A phenylalanine on one helix of the target, the terminase small subunit, lies among the hydrophobic side chains of a two-helix minibinder of 69 residues.

Target sequence: MRKKTELAWERQPGESEEAYEAFTDYYKNPKRSQKKTAKAVGKSEALIYRWSVRWHWSERAREYDNALVREDYLATIDEIRKMNRKQAVIGVLLQTKGVAALQKLKPEKLNAKELIQFLIQGTNIERRARLSDVSIQNKKKAQEESSTEYADDGLSAALETAAKKVWKQ

Starting binder: SKTKKAIKSKFKKSEKFQKEIQELEEKIEDNESSGGSNSETLKLRLQLSQVIDKLINLLVSILFMILDS

Computed backbone of the complex, before any changes:
């Protein structure tokens, strides 16, 4: 029987409610130990040991830890993507307003050297954001491909094409 | 004027952020070319984005001062 949605830290077929409650205490604690879990659930250490062997607690807890790390990595990628998009928009705004200011510049207010630096900084912000988004999208695709859930190649290509279209304009 | 002097001071501060950005970009390039950890490179890219946000806030402040003067 195929298990498409079952996660290692979810209750397994045949795992009693009692054993699973103990496992829940175990894997959610970063400083986990069988002794701590035995005390927390009011069971003997011998019983906790037998459950840990029977239900593969160490391996399932490790998979939970790995999932948390992967989740944090993907969340960081999404945060950077949001920052890239905002920074590209504001970079364009700085360029547009900088050009308008140059056209109306009075000598006593600001010298041209400073306005030129302002335009250069706006351009660099936009270009850095666009280049970073390409790199970050590639890292997101690579991370998703390393998981057990594989995305369709046709879908991935379509999303990349759409993103390129939006960013090129 | 006091406004023009304040704008010039903010531009000088922006040069410090630009140097930090360049240093972070060099670290990212070094990590990627040496086969460094993807997690470390991602942390550096987050730091880079955060410094760019500080630069943006400074440049927006300058823009409003120019528009008000």

The binder's second helix runs along the target from Y73, past Q87, to that phenylalanine, F118. Its first helix faces target E114, Q121 and R128. All structures and outcomes here are computed, not measured. Each mutant is made from the running best and compared with it, and edited positions always belong to the binder.

## Mutant 1: position 38

The binder with N to P at position 38 is predicted to outbind the starting design. N38 grazes target Y73 and K139, while P38 grazes only Y73, and binder R45 now rests against K139. These contacts explain little; a small nonpolar residue may simply suit the start of the second helix. The edit is kept.

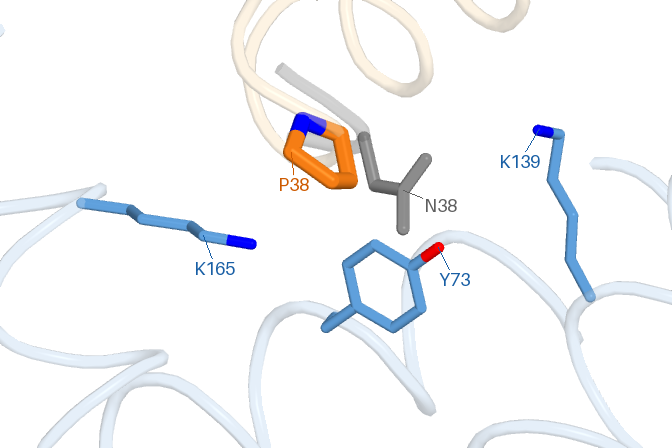
N to P at position 38 near target Y73 and K139, with the old side chain gray, the new one orange and target residues blue. Only one of the repeated predictions is pictured each time, with dashes for its possible hydrogen bonds; only those that persist from model to model count as bonds in the text.

## Mutant 2: position 4

K to Q at position 4 is predicted to be unfavorable for binding. K4 lies against target E108, whereas Q4 hydrogen-bonds to the backbone of E108 and K109. Binder D68 loses its backbone bond to K109. Removing a positive charge beside a glutamate may cost more than the new bonds return, and K4 stays.

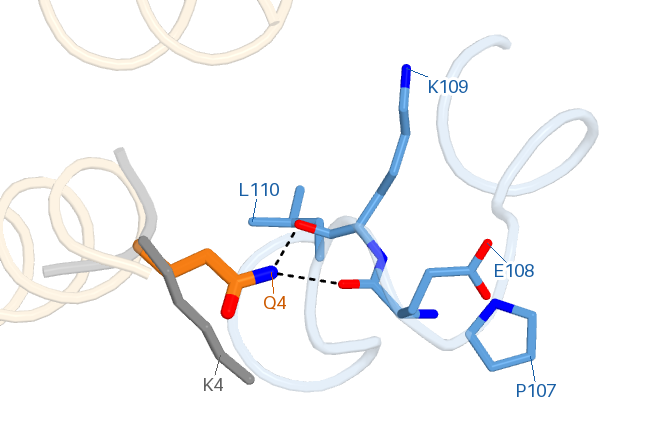
K to Q at position 4, beside target E108 and K109.

## Mutant 3: positions 18, 25, 52 and 66

Given Q to E at position 18, E to H at 25, I to L at 52 and I to N at 66, the mutant is expected to fall far short of the running best. E18 leaves target Q121 for a salt bridge with R128, while H25 loses its predecessor's bridge to that arginine. L52 keeps target Q87 but gives up I125 and R128. N66 adds backbone bonds at target K109 and L110, though it sets a polar group against the leucine. The blame cannot be divided, and all are dropped.

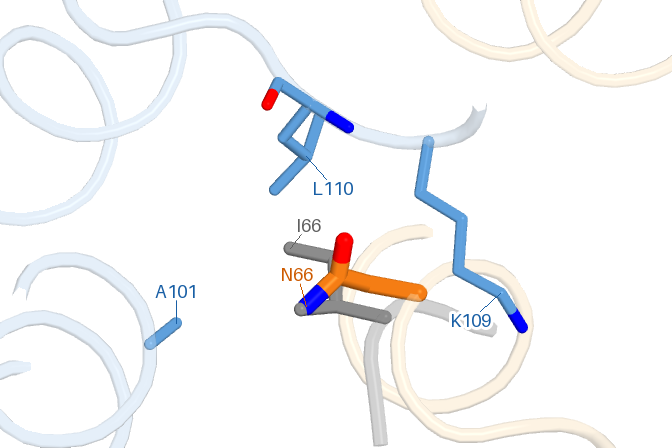
I to N at position 66, with target A101, K109 and L110.

## Mutant 4: position 49

With S to N at position 49, predicted recognition of the target is better. Like serine, N49 lies against target M83 and makes a backbone hydrogen bond with Q87, but its longer amide also reaches N84. That bond probably explains the gain, despite binder I52 slipping off target R128. N49 is carried forward.

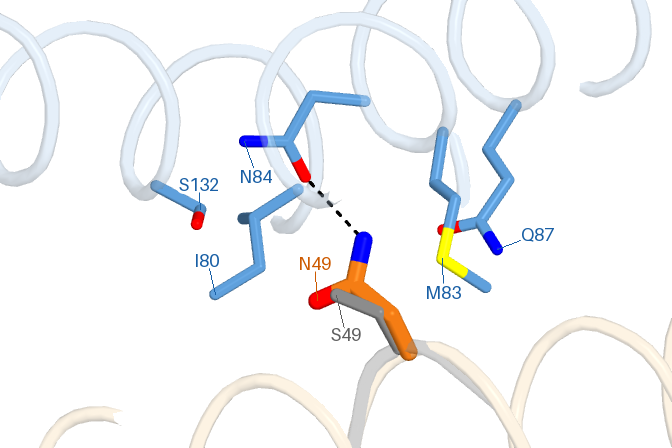
S to N at position 49, with target M83, N84 and Q87.

## Mutant 5: positions 38, 49, 63 and 69

With P to F at position 38, N to Q at 49, L to P at 63 and S to A at 69, modelled affinity decreases. F38 spreads over target Y73, I77, K139 and Q143, and Q49 bonds to both N84 and Q87. A69 touches target K109 but loses the backbone bond there. P63 still meets target K97 and F118, yet proline within a helix is a plausible, unisolated cause of the decline. None is kept.

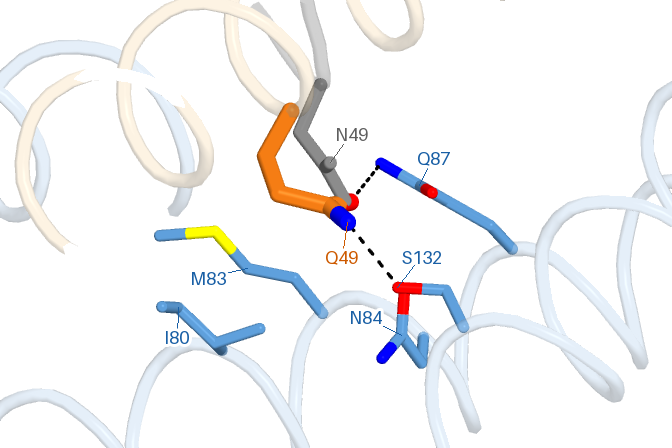
N to Q at position 49, with target M83, N84 and Q87.

## Mutant 6: position 11

For F to M at position 11, predicted affinity is essentially unaltered. F11 covers target L110, E114 and F118, while M11 covers Q117 and F118. A flexible hydrophobic chain that reaches F118 apparently substitutes for the ring. With no gain, F11 stays.

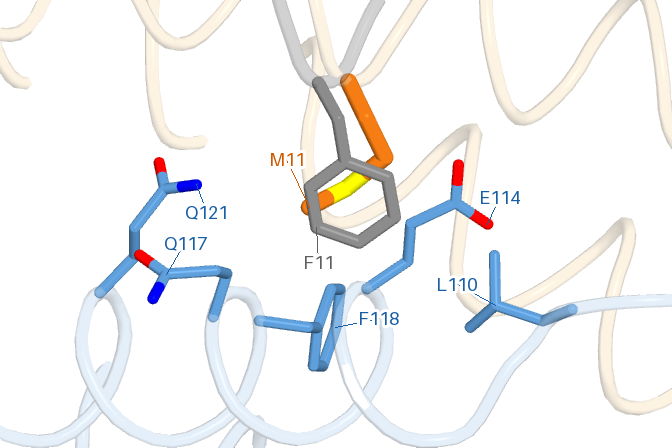
F to M at position 11, among target L110, E114, Q117 and F118.

## Mutant 7: position 11

The binder with F to N at position 11 is predicted to underperform the running best. N11 hydrogen-bonds to target E114 but leaves L110 and F118. Binder I66 shifts from L110 toward F118, and binder L55 loses target I125. A polar bond seems a poor exchange for hydrophobic cover, so the edit is dropped.

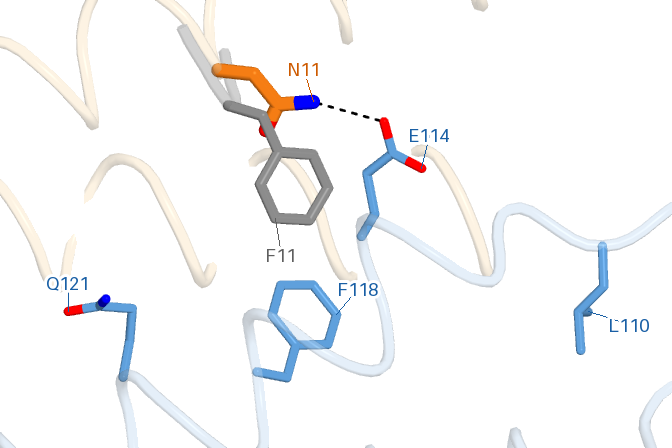
F to N at position 11, near target E114 and F118.

## Mutant 8: position 11

F to P at position 11 is computed to be strongly unfavorable for binding. P11 makes no lasting target contact, and binder I66 and L55 change much as they do with asparagine. Proline probably disturbs the first helix as well as abandoning target F118. F11 remains.

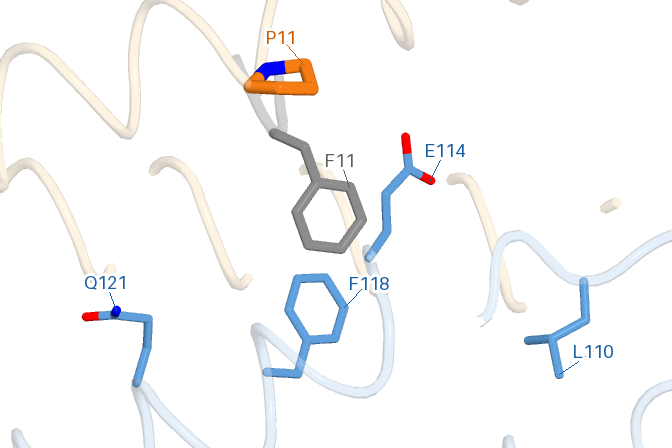
F to P at position 11, with target L110, E114 and F118.

## Mutant 9: positions 11, 38, 45 and 46

Given F to Y at position 11, P to T at 38, R to G at 45 and L to Q at 46, the mutant is expected to bind far more weakly than the running best. Its placement on the target is too uncertain to read new contacts. Glycine may loosen the second helix, and glutamine replaces a leucine that rested on target T76, E79 and I80, but neither effect is isolated. The set is discarded.

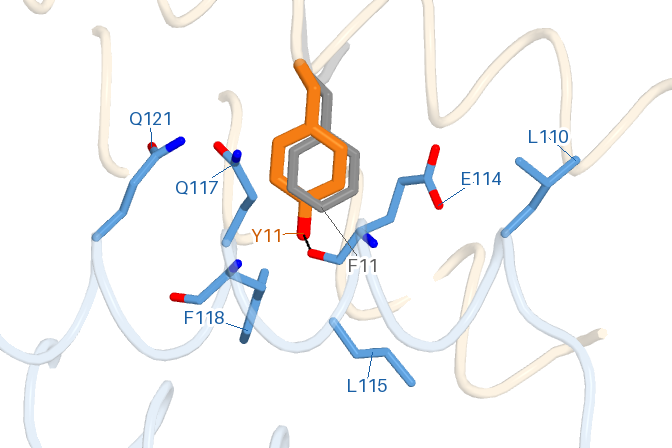
F to Y at position 11, with target L110, E114 and F118.

## Mutant 10: position 59

With L to G at position 59, predicted recognition of the target is much poorer. L59 fills the space among target L94, F118 and Q121, whereas glycine only brushes L94 and F118. Binder Q18 also loses its bond to Q121. An empty pocket and a more flexible helix are the likely costs, and L59 stays.

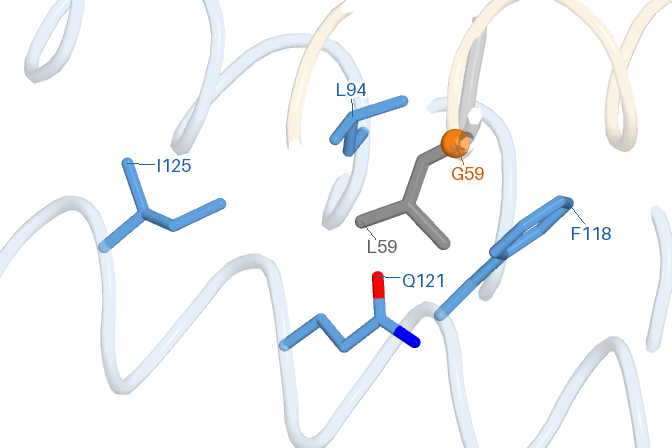
L to G at position 59, among target L94, F118 and Q121.

## Mutant 11: position 42

With L to Q at position 42, modelled affinity falls below that of the running best. Q42 keeps target Y73 and T76 but loses I77 and I80. This largely nonpolar patch appears to suit an aliphatic side chain better than an amide. The edit is not kept.

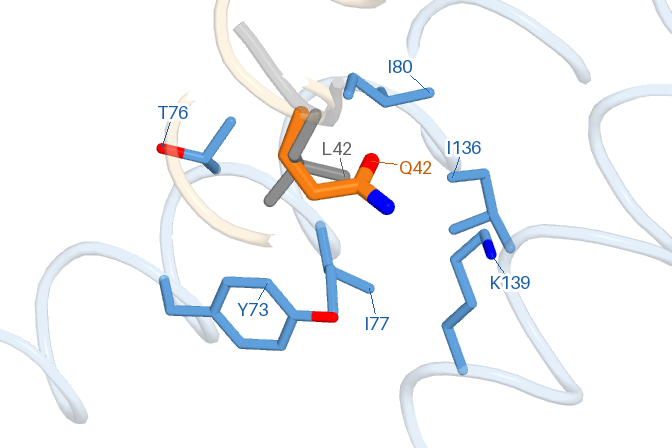
L to Q at position 42, with target Y73, T76, I77 and I80.

## Mutant 12: position 53

For D to N at position 53, predicted affinity is about unchanged. Both residues hydrogen-bond to target Q87, which suggests that the negative charge is dispensable. D53 remains.

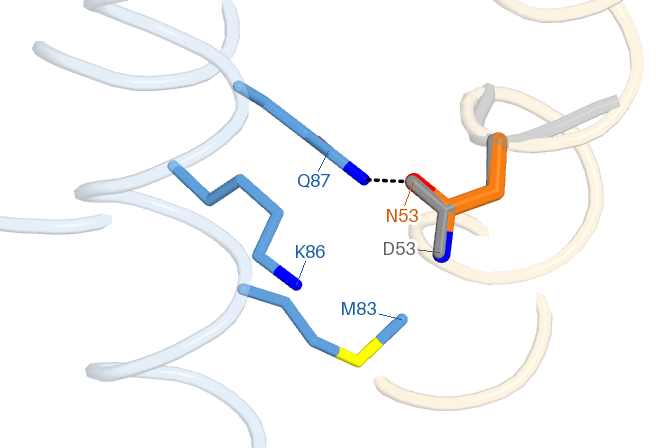
D to N at position 53, beside target Q87.

## Mutant 13: position 38

The binder with P to A at position 38 is predicted to roughly match the running best. Both residues only skim target Y73. The earlier gain therefore seems to come from replacing asparagine with something small and nonpolar, rather than from proline's ring. P38 stays.

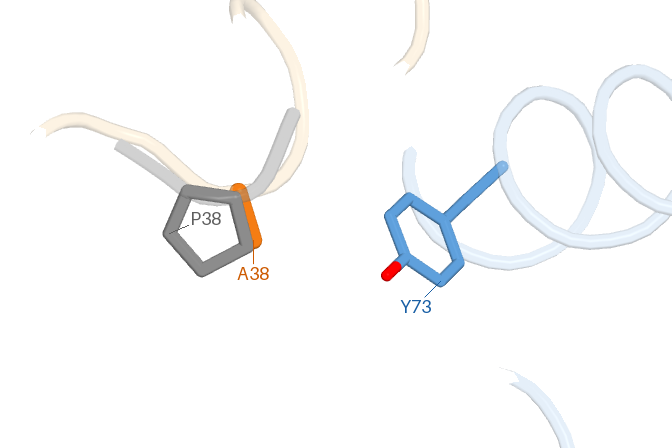
P to A at position 38, near target Y73.

## Mutant 14: positions 11, 59, 63 and 69

Together, F to Y at position 11, L to I at 59, L to Y at 63 and S to N at 69 are predicted to be highly unfavorable for binding. Y11 hydrogen-bonds to the backbone of target E114 and F118 but no longer stacks against F118 or L110. I59 and Y63 keep their predecessors' partners, while N69 loses target K109. Reshaping several side chains around F118 may spoil the fit, though no single edit can be blamed. All are dropped.

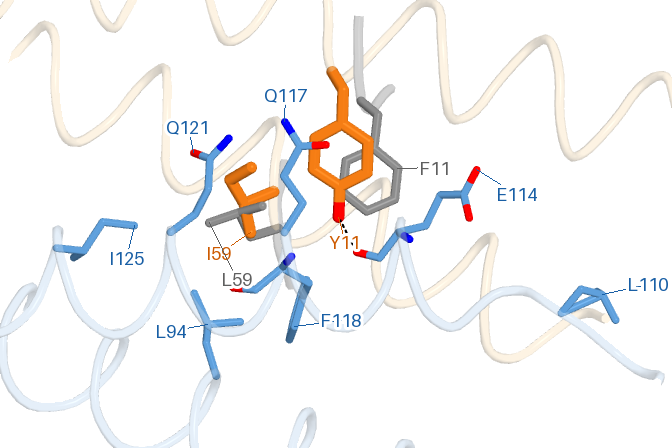
F to Y at position 11 and L to I at position 59, with target L94, E114, F118 and Q121.

## Mutant 15: position 60

Given V to T at position 60, the mutant is expected to bind about as well as the running best. V60 grazes target I90 and L94, and T60 only L94. This position seems peripheral enough to tolerate a hydroxyl. V60 stays.

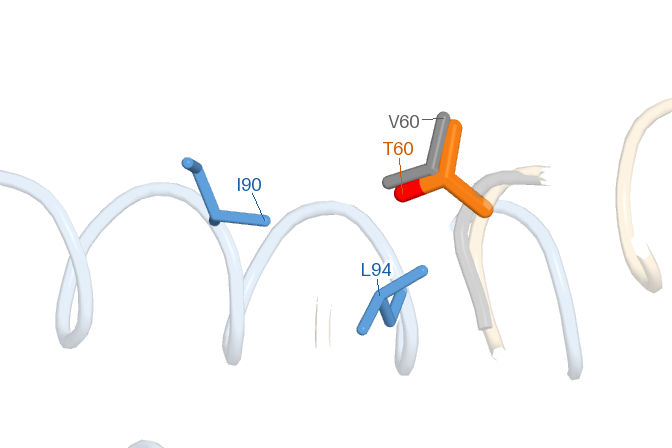
V to T at position 60, near target I90 and L94.

## Mutant 16: positions 15, 18, 42 and 45

With E to N at position 15, Q to E at 18, L to V at 42 and R to Q at 45, predicted recognition of the target is better. N15 bonds to target Q117, where E15 had no steady partner. E18 trades target Q121 for a salt bridge with R128. V42 holds target Y73, T76 and I77, exchanging I80 for K139. Q45 takes over I80, bonds to target S132 and removes a positive charge from beside K139.

Relieving that repulsion may help, but the credit belongs to the group; E18 also appears in the much weaker prediction for mutant 3. All four are carried forward.

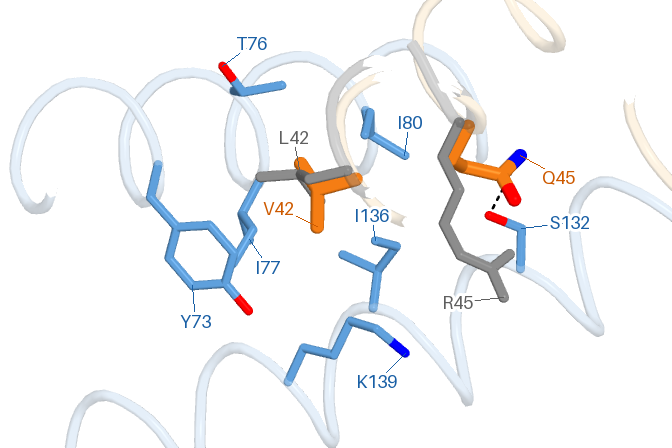
L to V at position 42 and R to Q at position 45, with target Y73, I77, I80, S132 and K139.

## Mutant 17: position 39

With S to L at position 39, modelled affinity is about level with the running best. S39 skims target Y73, while L39 rests on D72 and Y73, and binder K43 engages D72 and T76. Binder T41 and V42 lose target K139 and I77 respectively, so gains and losses may cancel. S39 stays.

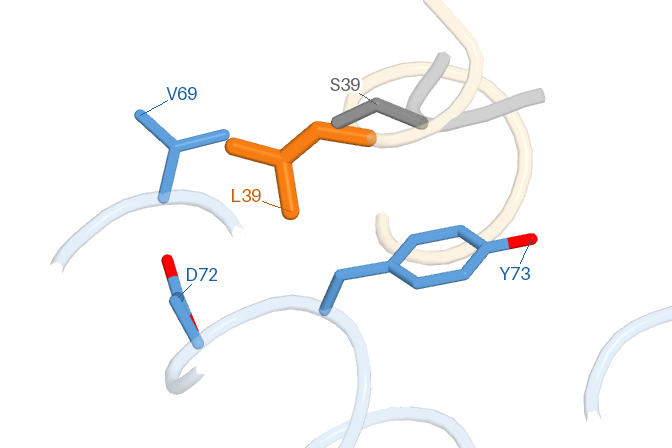
S to L at position 39, beside target D72 and Y73.

## What the target wants

The best design overall is mutant 16, which carries N15, E18, P38, V42, Q45 and N49. It is predicted to bind far better than the start, with a confidently modelled interface.

Final binder: SKTKKAIKSKFKKSNKFEKEIQELEEKIEDNESSGGSPSETVKLQLQLNQVIDKLINLLVSILFMILDS

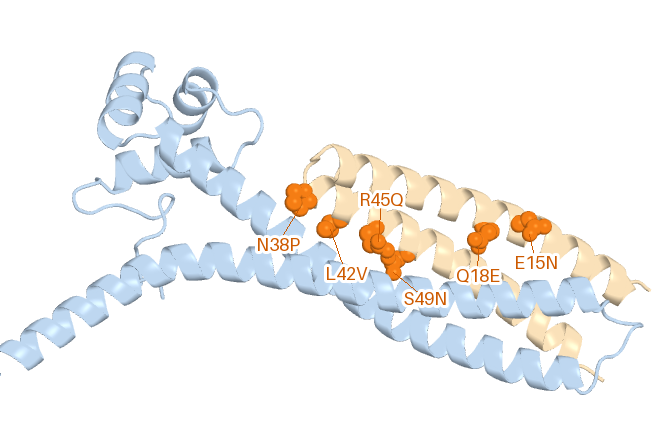
The final complex, with the target pale blue, the binder pale orange and side chains that differ from the start as orange spheres.

The predictions favor hydrophobic cover around target F118, with F or M at binder position 11 and leucine at 59. Binder I52, L55, I56, I62, L63 and I66 extend this surface from target I125 to L110, though none is tested alone. The patch at target Y73 and I77 favors an aliphatic residue at 42, with a small nonpolar one at 38.

Among the polar contacts, the predictions favor asparagine at 49 for target N84, D or N at 53 for Q87, and lysine at 4 beside E108. The best design also offers glutamates at 18 and 25 to target R128, and neutral amides at 15 and 45 to Q117 and S132. Binder positions 39 and 60 tolerate the changes tried.

The predictions disfavor proline or glycine in the helical core of the interface, and amides in place of the hydrophobic side chains at 11 and 42, even where a new hydrogen bond forms.